Designing an antibody Fv against ribosomal silencing factor RsfS

The target is ribosomal silencing factor RsfS from Acidobacteriota: MTLDSRLATVVDAARSKKAFRIRLVDVSQIASFTDTMAFMSGGSDRQNRAIAEAIEDALKLADERPISREGEANGNWVLLDYGNLVVHVMDEETRRHYNLEGLWSTGLELELPAETHPDSEVRS

The starting Fv, numbered sequentially along each chain, is: VH: QVQLVQSGAEVKKPGSSVKVSCKASGYTSNLYIISWVRQAPGQGLEWIGGILAALGIANYNAKFQGRVTITVDKSTTTAYMELSSLRSEDTAVYFCARPYQPSADEPEDVWGQGTTVTVSS VL: DIQMTQSPSSLSASVGDRVTITCKASQSIDDNLAWYQQKPGKAPKFLIYAADNLGSGVPDRFSGSGSGTDFTLTISSLQPEDFATYFCQQDNFAQGTFGQGTKLEIK

Co-folded model of the target and the binder:
């Protein structure tokens, strides 16, 4: 699976669980440990775990598993490390407090992939 | 409960290095940040840098870039701060801290007891 | 590099007074600012994140405001336990510099 295909998979899975403020940052020119960081939020610890699980399940269908996963028990910050992609699912309070996105502010913010399905009014 | 216990006081000569340890207990995952802050006698707080343990990535105050290395040993949950090319102005109390963490079960910041580093000839 | 400048460097006040401490960043940091309290011989204690959000257990007589470059910590009615030194910090993992501190003394 190429990185662009992985990003589409991640965003689609996150959207399926109503993740918001999804941001993708290419850090390949400013960091050596990964190529892309994804930041997103849910409204609760339960929703954050659901978002992370959806991403993990979707990537598993493409035979991709995380190198590590952290924070699912608590849920306020869930981290999925796929090597060349790191995913952060955070509640808004934790996200604003740590401002990890600021660490990568000189990275290239990527355009989100198009949604695979139109708005929910068509689905149900 | 999260607790942070630091290594003991150090007396160092100019030009040498010091490595301060910060052992964390009470963590159940590698998803934590350890921040390092120092305070010279009678002076304010000075942020040195921090590390996200899960990724092993550190960020540094530009003032210290090139002289400081912050690492973590996940197997012992111990963070380290090494400062090289010591000068007398590096004499300070060095703290490690788990920053305030909103929405955590124990959100309050946790500070180590401090490690006094004295640099003298 | 972002520099944080606090004013005043010190002030004297009485129990019951309203006090205001300011912090100025050399560049815009949006609302990414924290406040800390430190008593002599103690480690700092967190007060406020994201300019105006009180930490857990912090009394509501403390409040913060501001965005961009200009920030304010206000204590609406001083208590004996509030006499301490207060620090602002850029609340950003990448750039976490502190202000030089404001010492609040009893008069």
């Amino acid at each position: 699976m190429t990185l662009d295909s992985r990003l589409a998979t991640v965003v689609d899975a996150a959207r399926s669980k109503k993740a918001f403020r999804i941001r993708l940052v290419d850090v390949s020119q400013i960091a050596s440990f990964t190529d892309t960081m994804a930041f997103m939020s849910g409204g609760s610890d339960r929703q954050n775990r659901a978002i992370a699980e959806a991403i993990e399940d979707a990537l598993k269908l493409a035979d991709e598993r995380p190198i590590s996963r952290e924070g699912e028990a608590n849920g306020n910050w869930v981290l999925l490390d796929y090597g060349n992609l790191v995913v952060h699912v955070m509640d808004e309070e934790t996200r604003r407090h740590y401002n990890l996105e600021g660490l990568w502010s000189t990275g290239l913010e990527l355009e989100l992939p198009a949604e695979t399905h139109p708005d929910s009014e068509v689905r149900s | 409960q999260v607790q942070l216990v630091q290594s003991g006081a150090e007396v160092k000569k100019p030009g040498s290095s010091v490595k301060v340890s910060c052992k964390a207990s009470g963590y159940t995952s590698n998803l934590y940040i350890i921040s390092w802050v120092r305070q010279a006698p009678g002076q304010g707080l000075e942020w040195i840098g921090g590390i996200l343990a899960a990724l092993g990535i550190a960020n540094y105050n530009a003032k210290f870039q090139g002289r400081v290395t912050i690492t973590v040993d996940k197997s012992t949950t111990t963070a380290y701060m090494e400062l090289s090319s010591l000068r007398s102005e590096d004499t300070a109390v060095y703290f490690c801290a788990r920053p305030y963490q909103p929405s955590a079960d124990e959100p309050e910041d946790v500070w180590g007891q401090g490690t006094t580093v004295t640099v003298s000839s | 590099d972002i520099q944080m400048t606090q004013s005043p460097s010190s002030l004297s006040a009485s129990v019951g007074d309203r006090v205001t401490i300011t912090c100025k960043a050399s560049q815009s940091i949006d609302d990414n600012l924290a406040w800390y309290q430190q008593k002599p011989g103690k480690a700092p204690k967190f007060l406020i994140y994201a300019a105006d959000n009180l930490g857990s257990g912090v009394p509501d007589r403390f409040s913060g405001s501001g965005s961009g470059t200009d920030f304010t910590l206000t204590i609406s009615s001083l208590q004996p336990e509030d006499f301490a030194t207060y620090f602002c910090q850029q609340d950003n993992f990448a750039q976490g510099t502190f202000g030089q501190g404001t010492k609040l003394e009893i008069k």

Every structure and effect described here is computed, and no binding has been measured.

What happens with heavy-chain S29->H + L52->F + A54->F + S103->K?

Prediction: Binding is expected to weaken greatly, and the starting design remains the template. There, heavy-chain L52 rests against target W77, and heavy-chain S103 hydrogen-bonds to target D91 and E93. The other two positions only graze the surface near target E70. Larger side chains may crowd the site, but the variant cannot be placed reliably on the target, so the cause is uncertain.

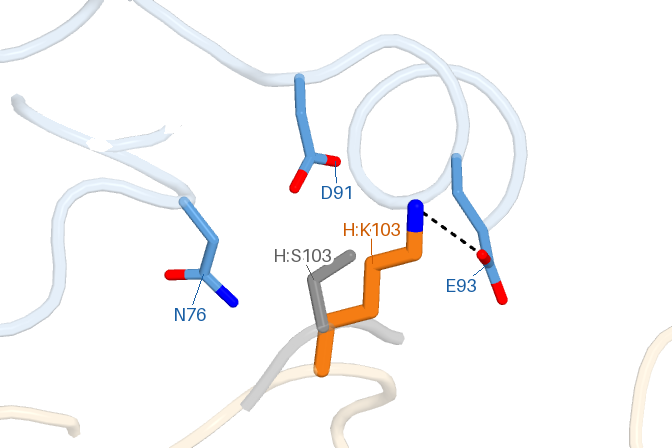
Heavy-chain S103->K is shown with the old side chain gray, the new one orange, and target N76, D91 and E93 blue. Each close-up shows one of several predicted models, with close polar atoms joined by dashes; the text goes by what most predictions agree on, which may be fewer bonds.

How does heavy-chain Q101->P + light-chain A94->F fare?

Prediction: The pair is predicted to strengthen binding, and this variant becomes the template. Heavy-chain 101 gives up its contact with target Y98, which neighboring P102 takes over while losing a backbone hydrogen bond to target N76. Light-chain 94 still meets target L103, now with a larger nonpolar surface. A stiffer loop or better coverage of that leucine could help, but neither mutation is tested alone.

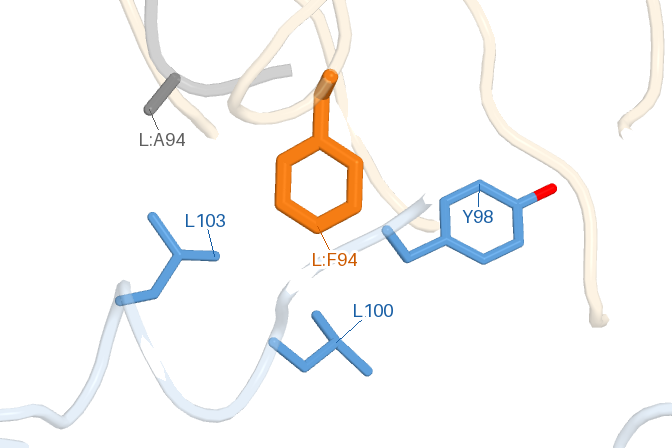
Light-chain A94->F appears with target Y98, L100 and L103, the old binder laid onto the new pose.

What about heavy-chain S29->N + L31->I together with light-chain D31->L + D91->A?

Prediction: These mutations are expected to weaken binding, so the template stays. Heavy-chain 31 touches target E70, W77 and L79 with either side chain, while heavy-chain 29 loosens its contact with E70. Light-chain 91 loses a glancing contact with target H97, and light-chain 31 has no steady partner in either the template or the variant. These small shifts do not single out a cause.

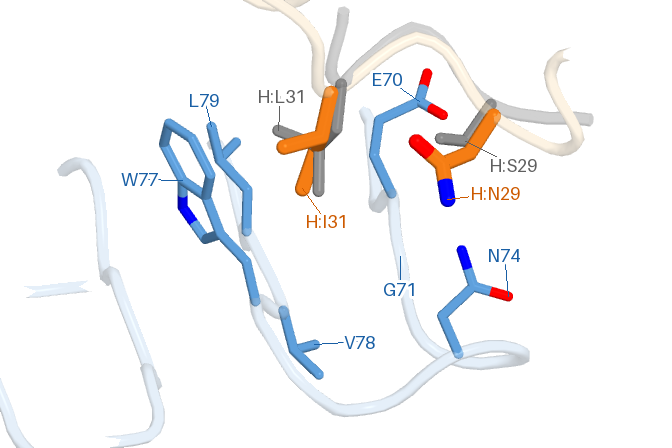
Heavy-chain L31->I + S29->N is drawn with target E70, G71, N74, W77, V78 and L79.

What does heavy-chain S29->D do on its own?

Prediction: It strengthens modelled binding and joins the template. The serine, in the first heavy-chain binding loop, lies against target E70, and the aspartate puts a negative charge near that same glutamate. Like charges ordinarily repel, so the contacts do not explain the gain.

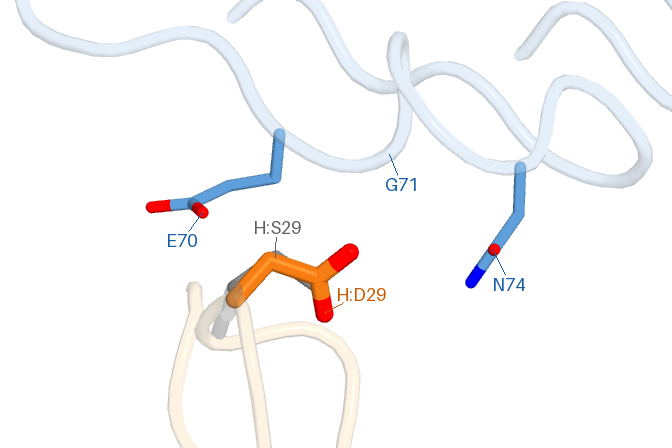
Heavy-chain S29->D is shown beside target E70, G71 and N74.

How does binding respond to heavy-chain A104->S?

Prediction: Computed binding is about the same, and the alanine stays. Neither side chain at this position in the third heavy-chain loop steadily touches the target. Nearby, heavy-chain P102 and S103 gain hydrogen bonds to target N76 and D91, respectively, while the proline loses its packing against target T94 and Y98. These shifts may offset each other.

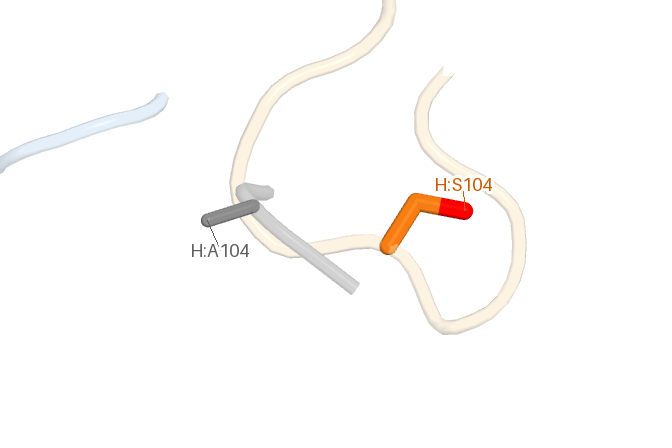
Heavy-chain A104->S is shown with the old binder laid onto the new pose and no target residue close enough to draw.

What follows from heavy-chain D29->F + P102->L?

Prediction: The pair is predicted to weaken binding sharply and is dropped. Heavy-chain F29 finds no steady partner, and adjacent N30 loses its backbone hydrogen bond to target E70. Heavy-chain 102 shifts from target T94, H97 and Y98 to E93 and H97, and heavy-chain I33 also lets go of Y98. Two parts of the interface are disturbed at once, and either could contribute.

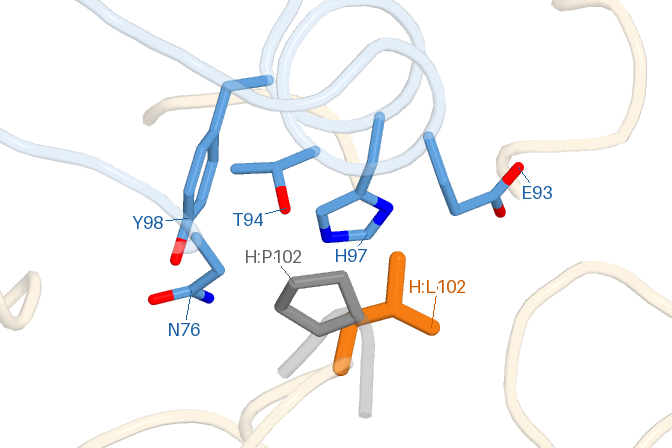
Heavy-chain P102->L appears with target N76, E93, T94, H97 and Y98.

What is the effect of heavy-chain G56->S + I57->A + Y100->M + light-chain N53->R?

Prediction: Binding is expected to strengthen, and all four mutations enter the template. Light-chain 53, previously without a steady partner, forms a salt bridge with target E93, although it also nears the positive target R96. Heavy-chain A57 keeps target F33 but no longer reaches W104, and heavy-chain L55 now touches F33 too. Heavy-chain 100 stops packing against target H97 but keeps its backbone hydrogen bond there, while heavy-chain 56 stays out of contact. The new charge pair is a tempting explanation, but its share is not isolated.

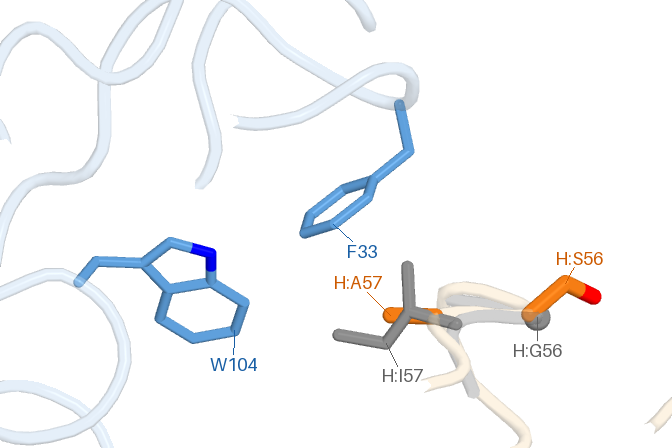
Heavy-chain I57->A + G56->S is drawn with target F33 and W104.

Where does heavy-chain M100->Y + P102->L + D109->V + light-chain R53->K lead?

Prediction: Modelled binding hardly moves, and the template is kept. Heavy-chain Y100 regains packing against target H97, heavy-chain L102 trades target Y98 for E93, and heavy-chain 109 remains out of contact. Light-chain K53 loses the salt bridge despite keeping the positive charge. Leucine at heavy-chain 102 is tolerated in this company, which suggests that the earlier sharp loss depends on heavy-chain D29->F or on the surrounding sequence.

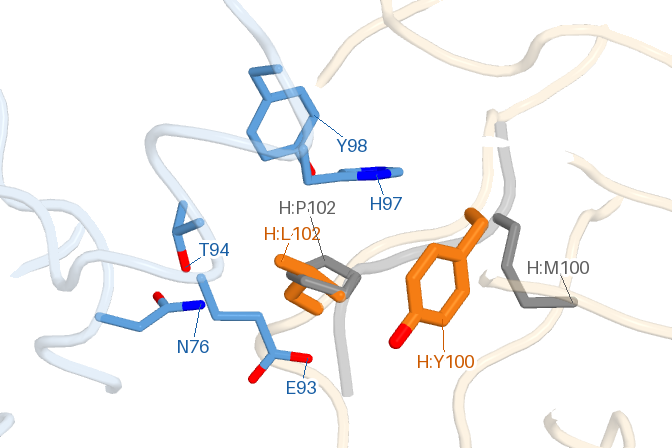
Heavy-chain P102->L + M100->Y is shown with target N76, E93, T94, H97 and Y98.

How about heavy-chain M100->Y + light-chain F94->V?

Prediction: No clear change in binding is expected, and neither mutation is kept. This time heavy-chain Y100 only brushes target H97. Light-chain V94 loses the phenylalanine's contacts with target L100 and L103, but light-chain F93 picks up L103 while leaving target Y98. One nonpolar neighbor may be covering for the other.

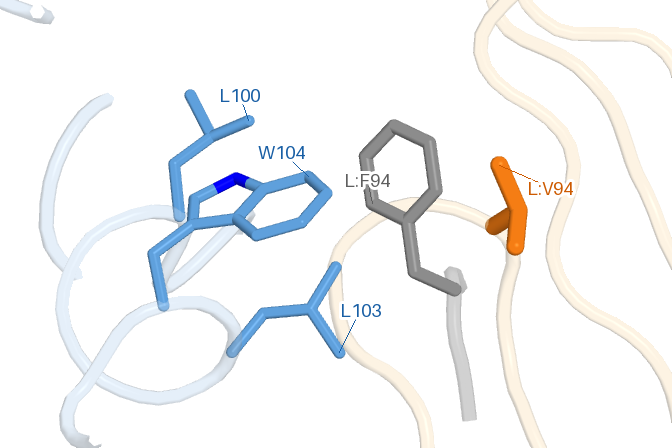
Light-chain F94->V appears with target L100, L103 and W104.

What comes of heavy-chain P102->Q + light-chain N32->T + D91->H + F94->T?

Prediction: This combination is predicted to weaken binding and is set aside. Heavy-chain Q102 only grazes target N76 and T94, whereas the proline sits against T94, H97 and Y98. Light-chain T94 loses target L100 and scarcely reaches L103. Light-chain 32 and 91 make marginal contacts before and after. Replacing two nonpolar packing residues with polar ones is a plausible cause, though the four effects cannot be separated.

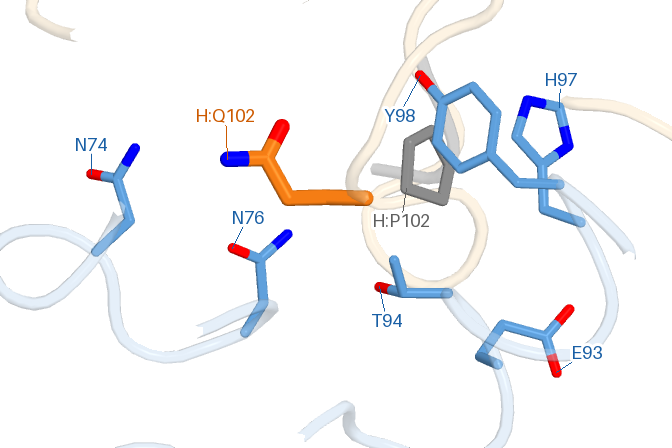
Heavy-chain P102->Q is drawn with target N74, N76, E93, T94, H97 and Y98.

What does heavy-chain A104->S do in the present template?

Prediction: Expected binding again stays level, so the template is unchanged. Neither alanine nor serine makes a lasting contact, and the added hydroxyl apparently has nothing on the target to bond with.

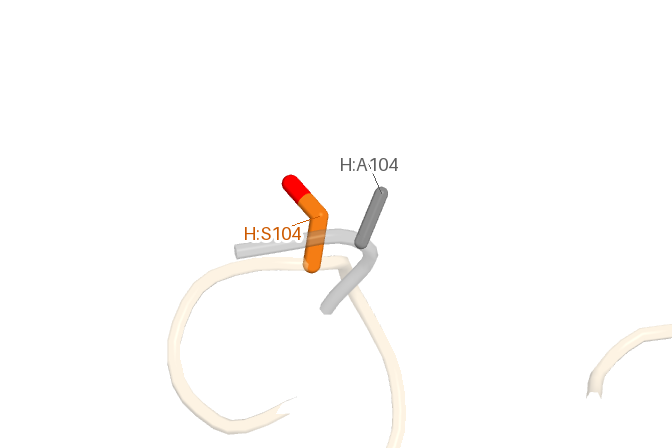
Heavy-chain A104->S is shown with no target residue near enough to draw.

How does heavy-chain L31->I + L52->D + A54->D + light-chain A50->R turn out?

Prediction: Much weaker binding is predicted, and the variant is discarded. In the template, heavy-chain L31 and L52 cover target W77, heavy-chain A54 skirts target E70 and L79, and light-chain A50 has no steady partner. The variant has no dependable bound structure to compare. Still, two aspartates seem poorly suited to a hydrophobic patch bordered by a glutamate, since burying an unpaired charge is costly.

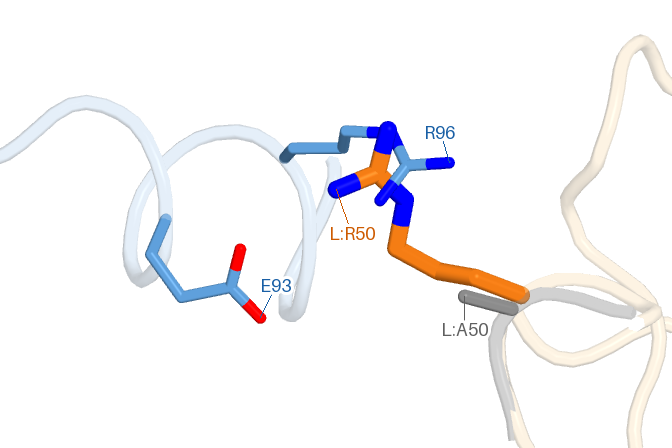
Light-chain A50->R appears with target E93 and R96, the variant laid onto the earlier design's pose.

What happens with heavy-chain P107->R?

Prediction: It leaves computed binding about where it is, and the proline stays. Neither residue holds a contact with the target. Elsewhere, the salt bridge from light-chain R53 to target E93 disappears without evident cost, another hint that this bridge is dispensable.

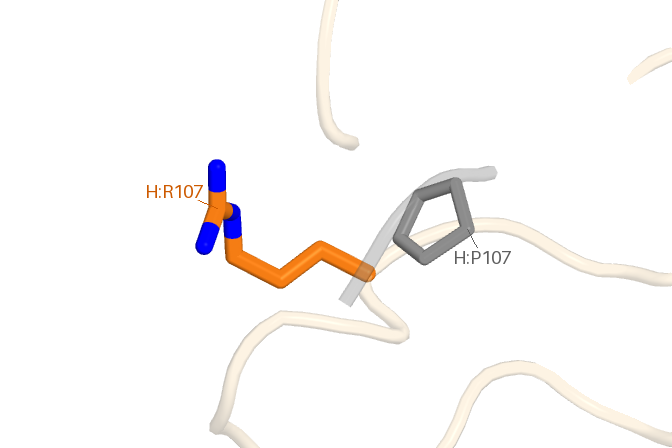
Heavy-chain P107->R is shown with no target residue within drawing distance.

What does light-chain F94->V do alone?

Prediction: Binding is expected to be much the same, and the template stands. The valine keeps target L103 and loses L100, while light-chain F93 also reaches L103. An aromatic ring therefore seems unnecessary at light-chain 94, where a smaller nonpolar side chain serves about as well.

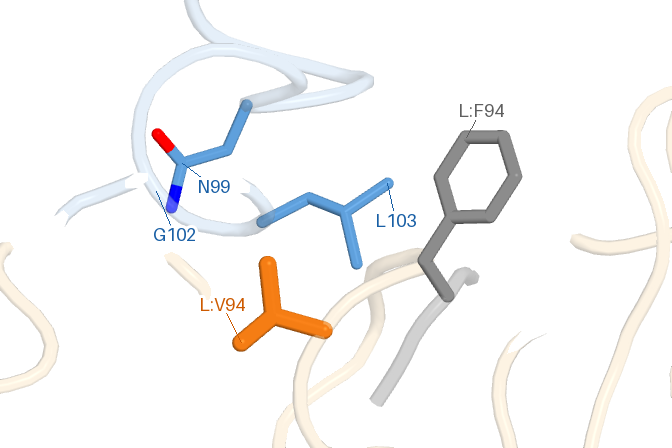
Light-chain F94->V is drawn with target N99, G102 and L103, the old binder laid onto the new pose.

What is the effect of light-chain F93->L + F94->L?

Prediction: The pair neither clearly strengthens nor weakens modelled binding and is not adopted. Light-chain F93 touches target H97 and Y98, whereas its replacement touches W77, Y98 and L100 and forms a hydrogen bond between its own backbone and that of Y98. Light-chain L94 retains target L103 but not L100. This surface appears to accept more than one hydrophobic arrangement.

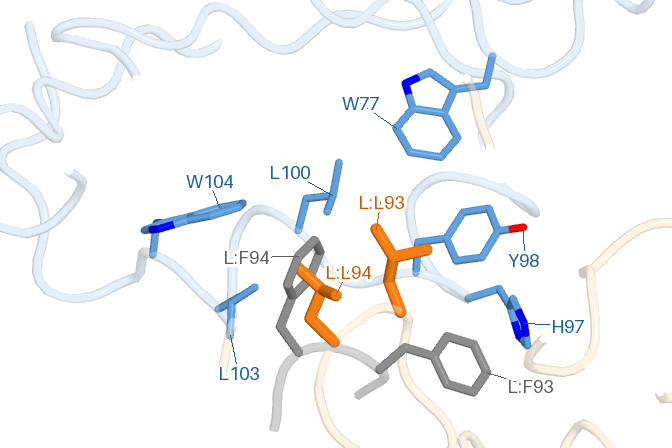
Light-chain F93->L + F94->L appears with target W77, H97, Y98, L100, L103 and W104.

The best design overall carries heavy-chain S29->D + G56->S + I57->A + Y100->M + Q101->P and light-chain N53->R + A94->F. It is predicted to bind far more strongly than the starting Fv, with a confidently modelled interface.

Its sequence is: VH: QVQLVQSGAEVKKPGSSVKVSCKASGYTDNLYIISWVRQAPGQGLEWIGGILAALSAANYNAKFQGRVTITVDKSTTTAYMELSSLRSEDTAVYFCARPMPPSADEPEDVWGQGTTVTVSS VL: DIQMTQSPSSLSASVGDRVTITCKASQSIDDNLAWYQQKPGKAPKFLIYAADRLGSGVPDRFSGSGSGTDFTLTISSLQPEDFATYFCQQDNFFQGTFGQGTKLEIK

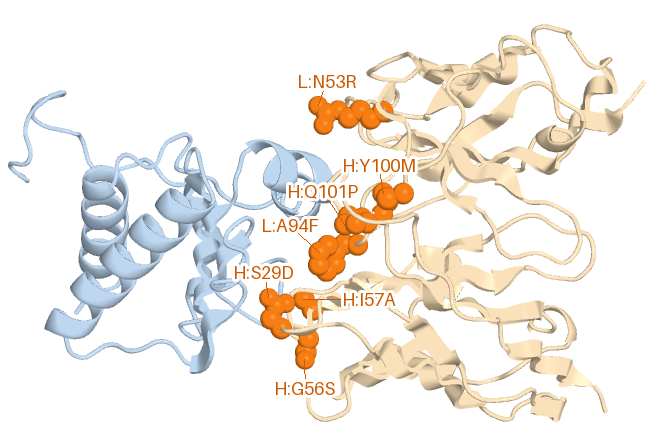
The whole final complex shows the target pale blue, the binder pale orange, and side chains that differ from the start as orange spheres.

What, then, does RsfS want from a binder? The predictions favor nonpolar coverage of two neighboring surfaces. On the target's strands, W77, L79 and V86 are covered by heavy-chain L31, L52 and L55, while heavy-chain N30 hydrogen-bonds to target E70 and a small alanine at heavy-chain 57 meets the loop residue, target F33. On the helical side, heavy-chain P102 fits against target T94, H97 and Y98, heavy-chain I33 adds to the cover on Y98, and the backbone of heavy-chain 100 bonds to H97. Light-chain 93 and 94 extend the packing to target L100 and L103, with phenylalanines or leucines both accepted, as is valine at 94.

Among charged residues, the predictions favor aspartate over serine at heavy-chain 29, for reasons the contacts leave open. Arginine at light-chain 53 belongs to a favorable combination, although its salt bridge seems optional. They argue against aromatic bulk at heavy-chain 29, bulky or acidic residues at heavy-chain 52 and 54, and polar replacements at heavy-chain 102 and light-chain 94. Each of these cautions rests on mutations made in groups.